Nanobody design against a bacterial methylmalonyl-CoA mutase family protein

Target sequence: MKKYKKILLAKMGLDCHDTGIVTMAQLLRDAGFEVIYLGLHNTPEKVLRIAQDEDVSVIGISFLSGQHLVQMKKLMDLINQSQDKFIVLAGGVIPKEDIPKLLNLGVARVFGPGTMSSEIAGFIQGTL

Starting nanobody, numbered sequentially along the chain: EVQLVESGGGLVQAGGSLRLSCVASGITRLSKLLAWYRQPPGNERDWVATIFRSEIEYADSVKGRFTVSRDNAKNTLYLQMNSLEPEDTATYYCWDFVRHIWGQGTLVTVSS

Co-folded model of the target and the binder:
Amino acid sequence: MKKYKKILLAKMGLDCHDTGIVTMAQLLRDAGFEVIYLGLHNTPEKVLRIAQDEDVSVIGISFLSGQHLVQMKKLMDLINQSQDKFIVLAGGVIPKEDIPKLLNLGVARVFGPGTMSSEIAGFIQGTL
Amino acid sequence: EVQLVESGGGLVQAGGSLRLSCVASGITRLSKLLAWYRQPPGNERDWVATIFRSEIEYADSVKGRFTVSRDNAKNTLYLQMNSLEPEDTATYYCWDFVRHIWGQGTLVTVSS
């Protein structure tokens, strides 16, 4: 394990529901991660800038409102251009047929609604 | 210096089989999160499969025909490809999500 995994969590686009991701942020902190939650309505550019400034290892983006492909493509294009090394995760309500499309963009794992924090923490810890 | 090197590609007739290897050098242990991608000629890269520890997810187009495995003692990730179709023609790459490294690729050509 990288001794301290710093994780950025955010919602992008017009999604305004964040109760689940706020709870997830706290549960991951309780599991020993340093977690930065950026809140709502982040642009891909802001997510990348903060991820760089904070030197995070993992970026997790939660979607509920259906903008996941457009927003994630923008983010992944920016990451690829920057040569940064992040593990990017997606979560929330994502149609099954869109999961392969996110994986094609370079997203490492897609977590469905209701995924337990222990599963996400175990996945992140296992990337060591 | 860490490197991934794929091998095992070649020309095979439809219905045939190939086993691809991805050997990691310069490390003592394979990353737990690895993937196979492929790039068909003239097209964008497609996700094929991801392995996390012992959990493996496959693209729908290869389920039932392709199998991923690893041999940690040899620092090697495998892709067993059975019942190959012309649509499987591509350069196959292994990807290490943790170390952010690609292999150089191995070409698979499936002829009718």
């Amino acid at each position: 394990m990288k001794k301290y995994k710093k994780i950025l969590l955010a919602k992008m686009g017009l999604d305004c529901h964040d109760t689940g991701i706020v709870t997830m942020a706290q549960l991951l902190r309780d599991a020993g991660f340093e977690v930065i939650y950026l809140g709502l309505h982040n642009t891909p550019e802001k997510v990348l800038r903060i991820a760089q400034d904070e030197d995070v290892s993992v970026i997790g983006i939660s979607f509920l409102s259906g903008q996941h492909l457009v927003q994630m493509k923008k983010l992944m294009d920016l990451i690829n251009q920057s040569q940064d090394k992040f593990i990017v995760l997606a979560g929330g309500v994502i149609p099954k047929e869109d999961i392969p499309k996110l994986l094609n963009l370079g997203v490492a794992r897609v977590f469905g609604p209701g995924t337990m924090s222990s599963e996400i923490a175990g996945f992140i810890q296992g990337t060591l | 210096e860490v490197q991934l090197v794929e091998s095992g590609g070649g020309l095979v007739q439809a219905g045939g089989s190939l086993r691809l290897s991805c050997v990691a050098s310069g490390i003592t242990r394979l990353s737990k999160l690895l993937a196979w991608y492929r790039q068909p000629p003239g097209n964008e890269r497609d996700w094929v499969a991801t392995i996390f520890r012992s959990e493996i997810e496959y693209a729908d187009s290869v389920k039932g025909r392709f199998t991923v495995s690893r041999d940690n003692a040899k620092n090697t990730l495998y892709l067993q490809m059975n019942s190959l179709e012309p649509e499987d023609t591509a350069t196959y790459y292994c990807w290490d999500f943790v170390r952010h490294i690609w292999g150089q690729g191995t070409l698979v050509t499936v002829s009718s």

All structures and binding effects described here are computer predictions, not measurements.

1. The starting nanobody is the first baseline, and its F52, in CDR2, rests against F123 and G126 in a target helix. What does F52→V do? The mutant is predicted to bind better and becomes the baseline. V52 keeps those contacts and adds target T127. Nanobody L33 now reaches target I87 and T127, and nanobody K32 hydrogen-bonds to the backbone of target L128, although nanobody E55 loses its salt bridge to target R109. The compact valine probably lets the neighboring loops settle closer to the helix.

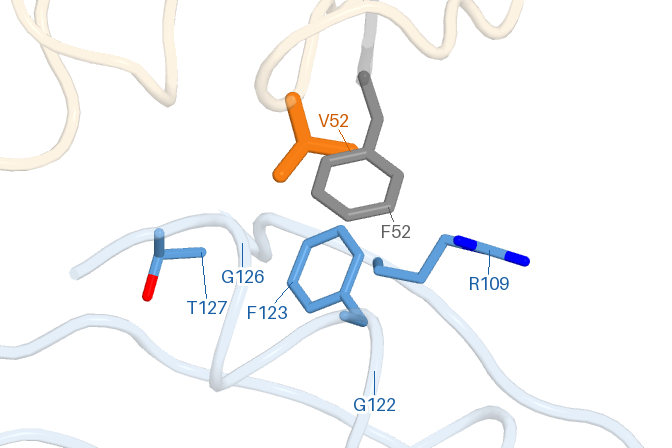
F52→V near target R109, F123, G126 and T127, with the old side chain in gray, the new one in orange and target residues in blue. Throughout, dashed lines are the polar contacts of just the one model drawn; only those that persist from model to model count as bonds in the text.

2. Nanobody V52 touches target F123, G126 and T127, while E55, also in CDR2, has no lasting partner. What happens with V52→F and E55→D together? Predicted binding is much weaker. F52 misses T127, D55 finds no partner, and the hydrogen bonds from nanobody K32 and R53 to the target backbone disappear. Restoring phenylalanine undoes the earlier gain, and the shorter aspartate may add to the cost, since it does not recover the starting salt bridge to target R109.

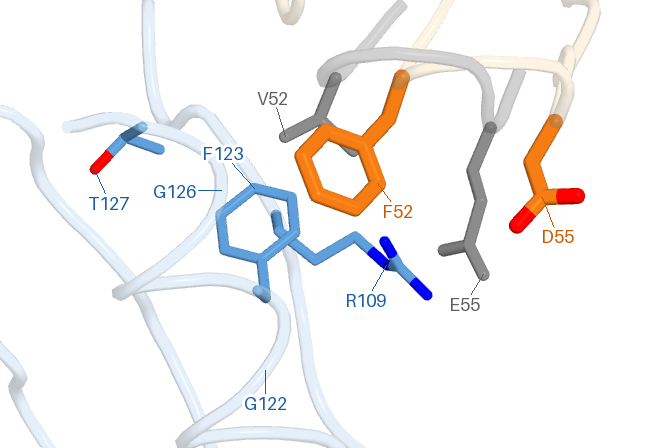
V52→F and E55→D, shown with target R109, F123, G126 and T127.

3. In CDR2, E57 forms a salt bridge with target R109. In CDR3, H100 lies against target K85 and hydrogen-bonds to the backbone of target D84 and F86. How does a mutant with E57→D and H100→M fare? It is predicted to bind far worse. D57 keeps the salt bridge, but M100 retains only the K85 contact. Methionine cannot replace the histidine ring's hydrogen bonding, which is a plausible cause, though the shorter acid may also contribute.

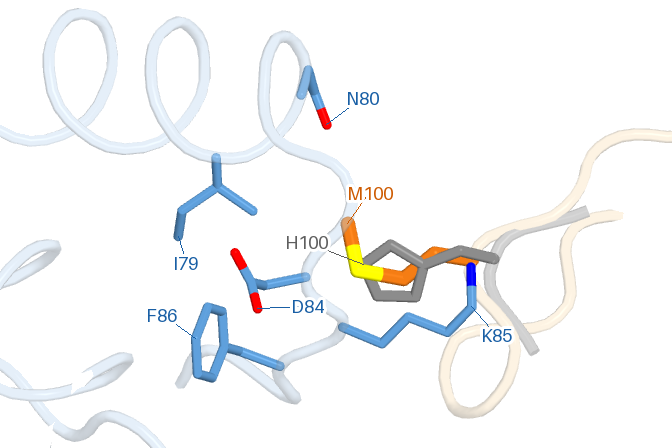
H100→M beside the target's D84, K85 and F86.

4. K32, in CDR1, hydrogen-bonds to the backbone of L128, the target's last residue. Does K32→R make a difference? Predicted affinity is essentially unchanged, so the baseline keeps lysine. R32 preserves the hydrogen bond and also leans on target T127. Either long, positive side chain seems to suit the end of the target chain.

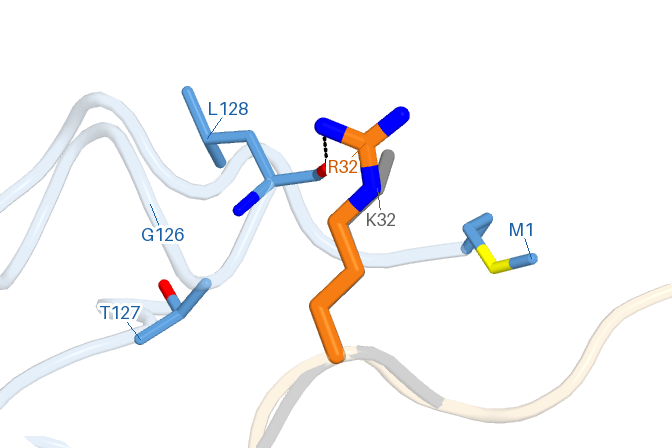
K32→R near target G126, T127 and L128.

5. L33, in CDR1, nestles against target I87, F123 and T127, and F97, in CDR3, covers target A108. What follows from L33→F with F97→L? The predicted effect is strongly negative. The mutant has no reliable modelled position on the target, so its contacts cannot be read. Both sites stay hydrophobic, which suggests that shape matters at one or both.

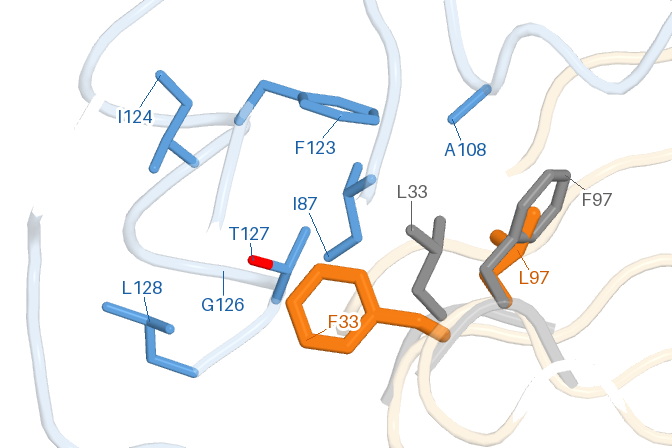
L33→F and F97→L, superimposed on the baseline's pose, with target I87, A108, F123 and T127.

6. Nanobody L33 and V52 both touch target F123 and T127. How does enlarging both, through L33→F and V52→L, affect the design? The pair is predicted to impair binding severely, and no convincing complex emerges. Extra bulk may crowd the target helix, though neither substitution can be blamed individually.

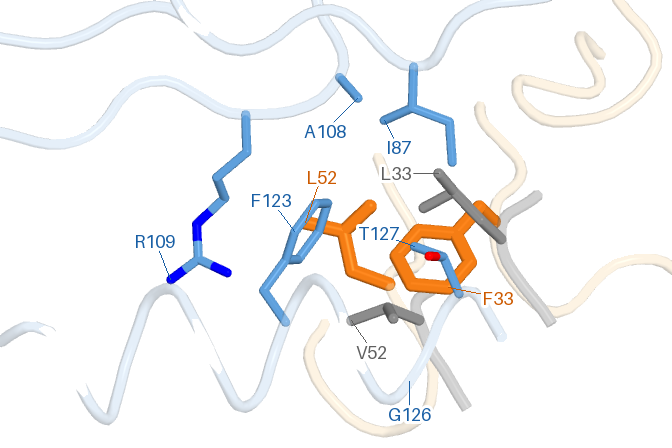
L33→F and V52→L around target I87, F123, G126 and T127.

7. Nanobody V52 sits on the target helix at F123, while H100 contacts the target loop from D84 to F86. What do V52→F and H100→F do together? Predicted affinity decreases. F100 lies against target K85, F86 and I87 but makes no hydrogen bonds. Nanobody E55 regains its salt bridge to target R109, while K32 and R53 lose their bonds to the target backbone. Position 52 alone could explain the decline, so this mutant says little about the merits of F100.

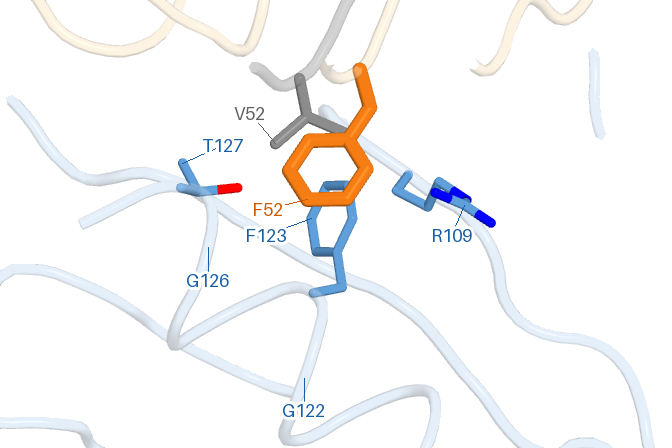
V52→F with target R109, F123, G126 and T127.

8. T50, in CDR2, only grazes target A108. What is the effect of T50→K? This single substitution is predicted to make binding much worse, and the model cannot place the nanobody with confidence. A long, charged lysine probably has too little room here, and it would bring positive charge near target R109.

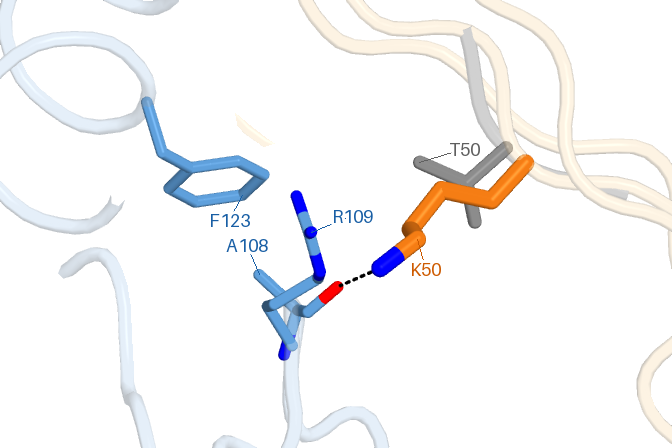
T50→K near target A108, R109 and F123.

9. Nanobody E57 pairs with target R109, and H100 bonds to the backbone of target D84 and F86. What comes of E57→L with H100→F? Predicted binding is far weaker. L57 still touches R109 but cannot form a salt bridge, and F100 meets target K85 and F86 without hydrogen bonding. Nanobody K32 also loses its bond to target L128. Nonpolar contact seems a poor replacement for these polar interactions, although the two substitutions are not separated.

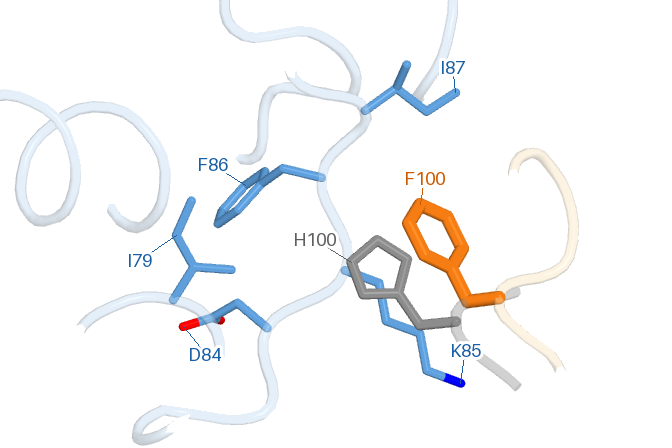
H100→F among target I79, D84, K85, F86 and I87.

10. Next to nanobody V52 and its contacts with target F123, G126 and T127, R53 hydrogen-bonds to the backbone of target Q125. How do V52→T and R53→N compare with the baseline? The mutant is predicted to bind worse. T52 touches only F123, and N53 has no persistent contact. Threonine is about the size of valine but more polar, and asparagine is much shorter than arginine, so either could loosen the fit at the end of the helix.

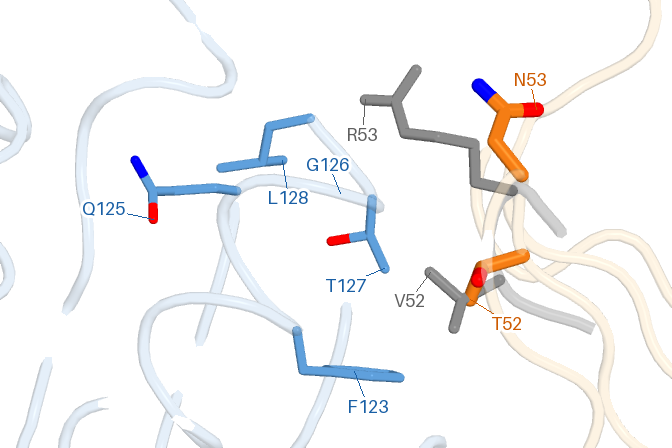
V52→T and R53→N along target F123 and Q125 to L128.

11. In CDR3, F97 covers target A108, and H100 contacts target D84, K85 and F86. What happens with F97→N and H100→I? Predicted affinity drops sharply, and the binding arrangement becomes uncertain. Asparagine removes a broad hydrophobic face, while isoleucine removes a ring that can hydrogen-bond. Either loss might unseat CDR3.

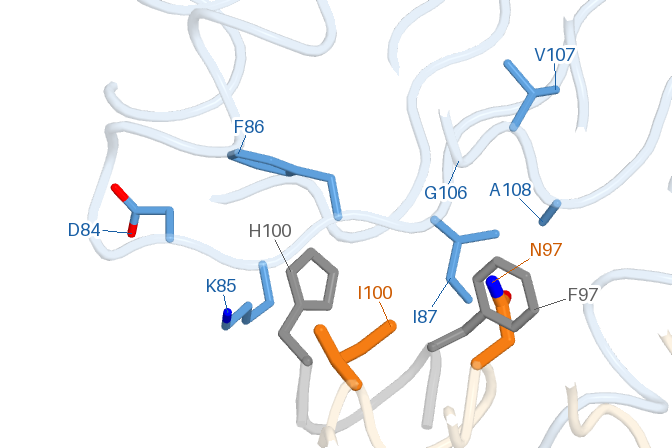
F97→N and H100→I with target D84 to I87 and G106 to A108.

12. Nanobody K32 bonds to the backbone of target L128, whereas V98, in CDR3, just brushes target K85 and T127. What is the result of K32→I with V98→L? The substitutions are predicted to impair binding greatly, leaving no dependable model of the complex. Isoleucine lacks the charge and side-chain hydrogen bonding shared by lysine and arginine, which may matter, but the larger leucine at 98 could also be responsible.

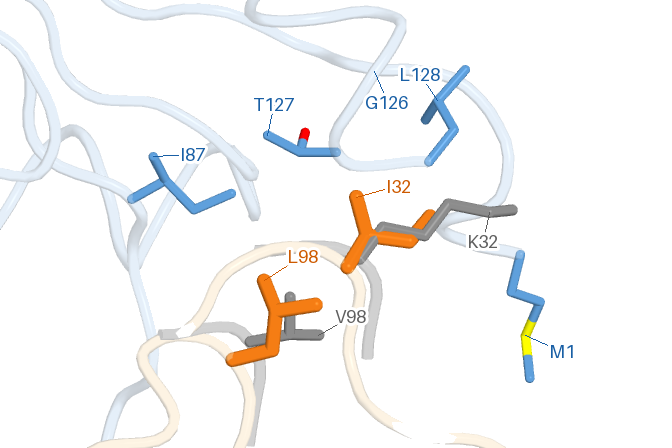
K32→I and V98→L near target M1, I87, T127 and L128.

13. Nanobody V52 lies across target F123, G126 and T127. What does V52→P do on its own? The predicted effect is negative. P52 makes only a glancing contact with F123, nanobody L33 loses target I87, and nanobody R53 loses its bond to target Q125. Being small and nonpolar is apparently not enough: proline lacks valine's branched shape and constrains the backbone, which may shift CDR2.

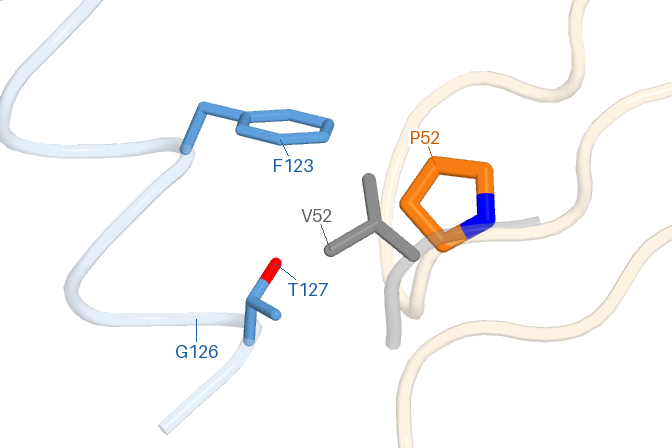
V52→P facing target F123, G126 and T127.

14. Nanobody R53 bonds to the backbone of target Q125, and V98 lightly touches target K85 and T127. How does the combination of R53→L and V98→L behave? It is predicted to bind much worse, and its placement on the target is unreliable. Both mutants carrying L98 share this problem, which hints at limited room, but each has another substitution that could explain it.

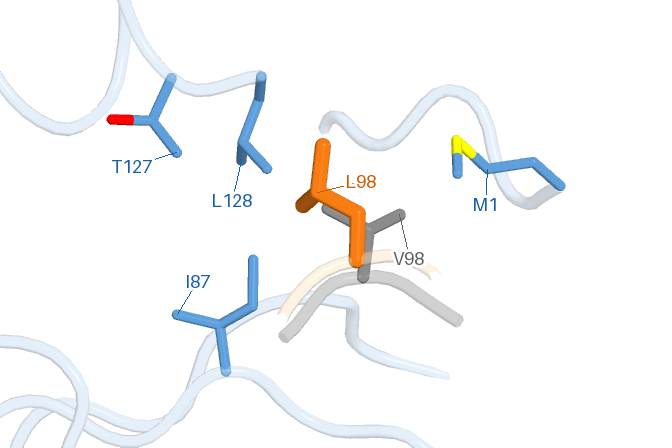
V98→L near target M1, I87, T127 and L128.

15. What about R53→L alone, with the same change at the target Q125 contact and nanobody V98 left in place? Predicted binding is again far weaker, so this substitution is costly without L98. L53 only skims target G126, and nanobody H100 loses its bond to target D84. The exposed backbone carbonyls at a helix end probably favor a long, positive side chain over a hydrophobic one.

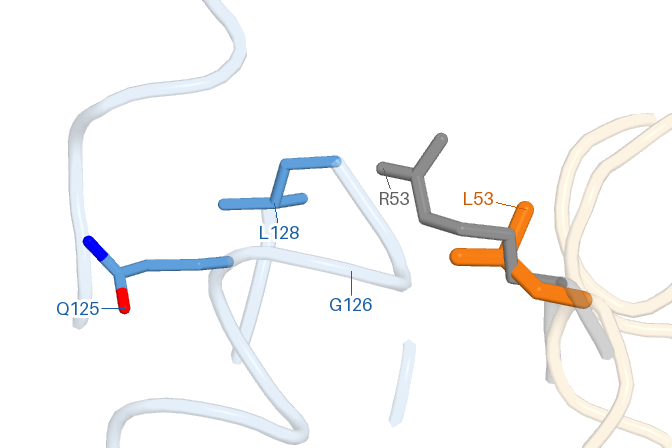
R53→L beside target Q125, G126 and L128.

16. T28, in CDR1, has no steady contact with the target, while H100 touches target K85 and bonds to the backbone of target D84 and F86. What do T28→V and H100→Y do? Predicted affinity increases, and the baseline takes up both substitutions. Y100 gives up the D84 bond but keeps the one to F86, and it lies against target I79, K85 and F86. V28 stays clear of the target. Tyrosine's larger ring, with hydrogen bonding retained, is the likelier source of the gain, but neither substitution is tested alone.

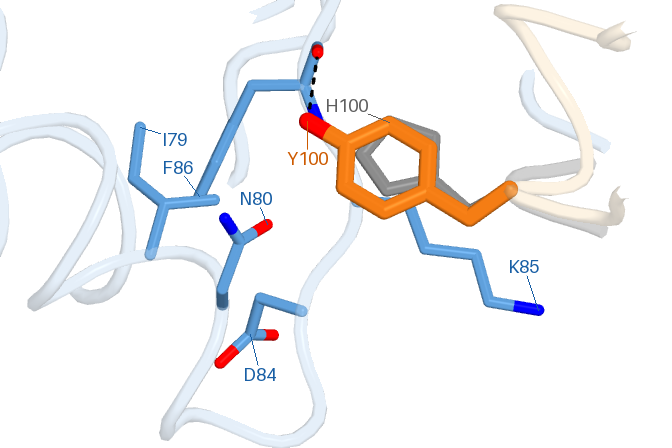
H100→Y with target I79, N80, D84, K85 and F86.

17. In the new baseline, nanobody R53 rests against target G126, and F97 still covers target A108. How do R53→W and F97→Y affect it? The predicted effect is large and negative, with no trustworthy bound arrangement. Tryptophan removes the positive charge, as leucine did, while tyrosine adds a hydroxyl at a nonpolar contact. Either could be the cause.

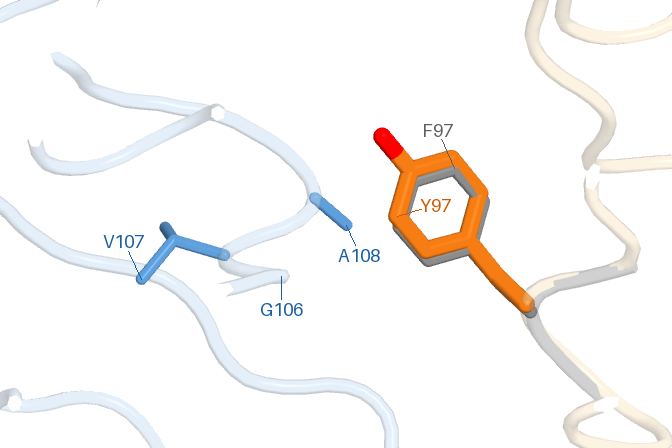
F97→Y next to target G106, V107 and A108.

18. Nanobody F97 contacts target A108, and Y100 touches target I79, K85 and F86, with a hydrogen bond to the F86 backbone. What is the outcome of F97→A with Y100→W? The mutant is predicted to bind far worse, and the model settles on no credible complex. Alanine may leave a gap over A108, or tryptophan may be too bulky for the space tyrosine occupies.

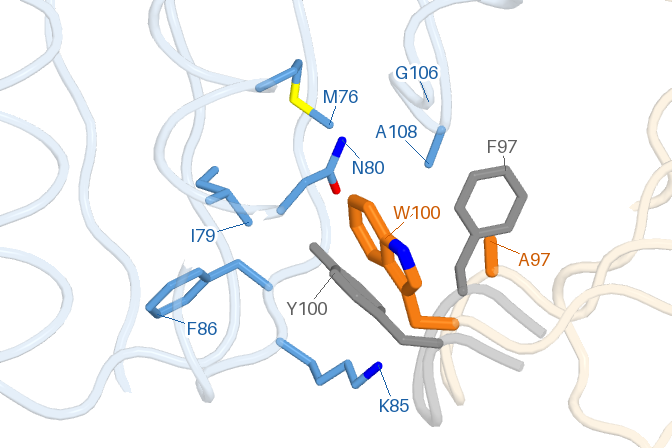
F97→A and Y100→W among target I79, K85, F86 and A108.

The best design overall is mutant 16, which carries T28→V, F52→V and H100→Y. It is predicted to bind far better than the starting nanobody, and its interface is modelled with confidence.

Final sequence: EVQLVESGGGLVQAGGSLRLSCVASGIVRLSKLLAWYRQPPGNERDWVATIVRSEIEYADSVKGRFTVSRDNAKNTLYLQMNSLEPEDTATYYCWDFVRYIWGQGTLVTVSS

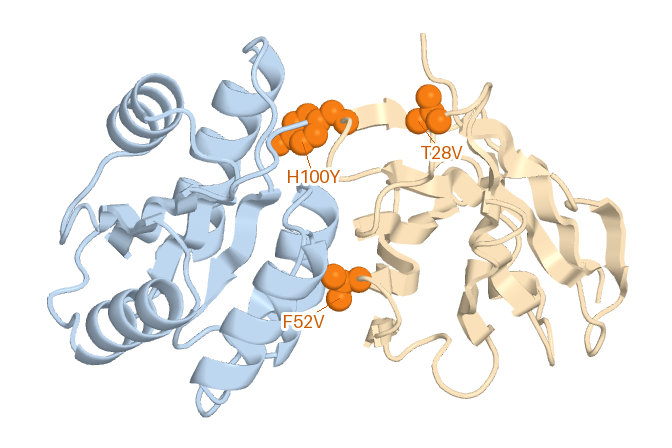
The whole final complex, with the target in pale blue, the nanobody in pale orange and the side chains that differ from the start as orange spheres.

What does this target want from a binder? The predictions favor compact hydrophobic side chains against its I87 and the helix face at F123, G126 and T127. Nanobody L33 and V52 fill this role, and valine is preferred at 52 over both phenylalanine and proline. Around the end of that helix and target L128, they favor long, positive side chains: lysine or arginine at nanobody position 32, and arginine at 53.

In CDR3, the favored arrangement has F97 over target A108 and Y100 against target I79, K85 and F86, with a hydrogen bond to the F86 backbone. Every mutant that replaces F97 is predicted to bind much worse, though each has a second substitution. Acidic nanobody residues complement the target's positive charges, E57 pairing with R109 and framework D60 with K96. Framework Y37 and W47 hydrogen-bond to target L103 and N104, respectively. Positions 37, 47 and 60 are never varied, so their importance is inferred from contacts alone.

The predictions argue most directly against lysine at nanobody position 50, leucine at 53, and phenylalanine or proline at 52. With less certainty, because the evidence comes from paired substitutions, they also discourage added bulk at 33 and 98, loss of the acid at 57, and side chains at 100 that cannot hydrogen-bond.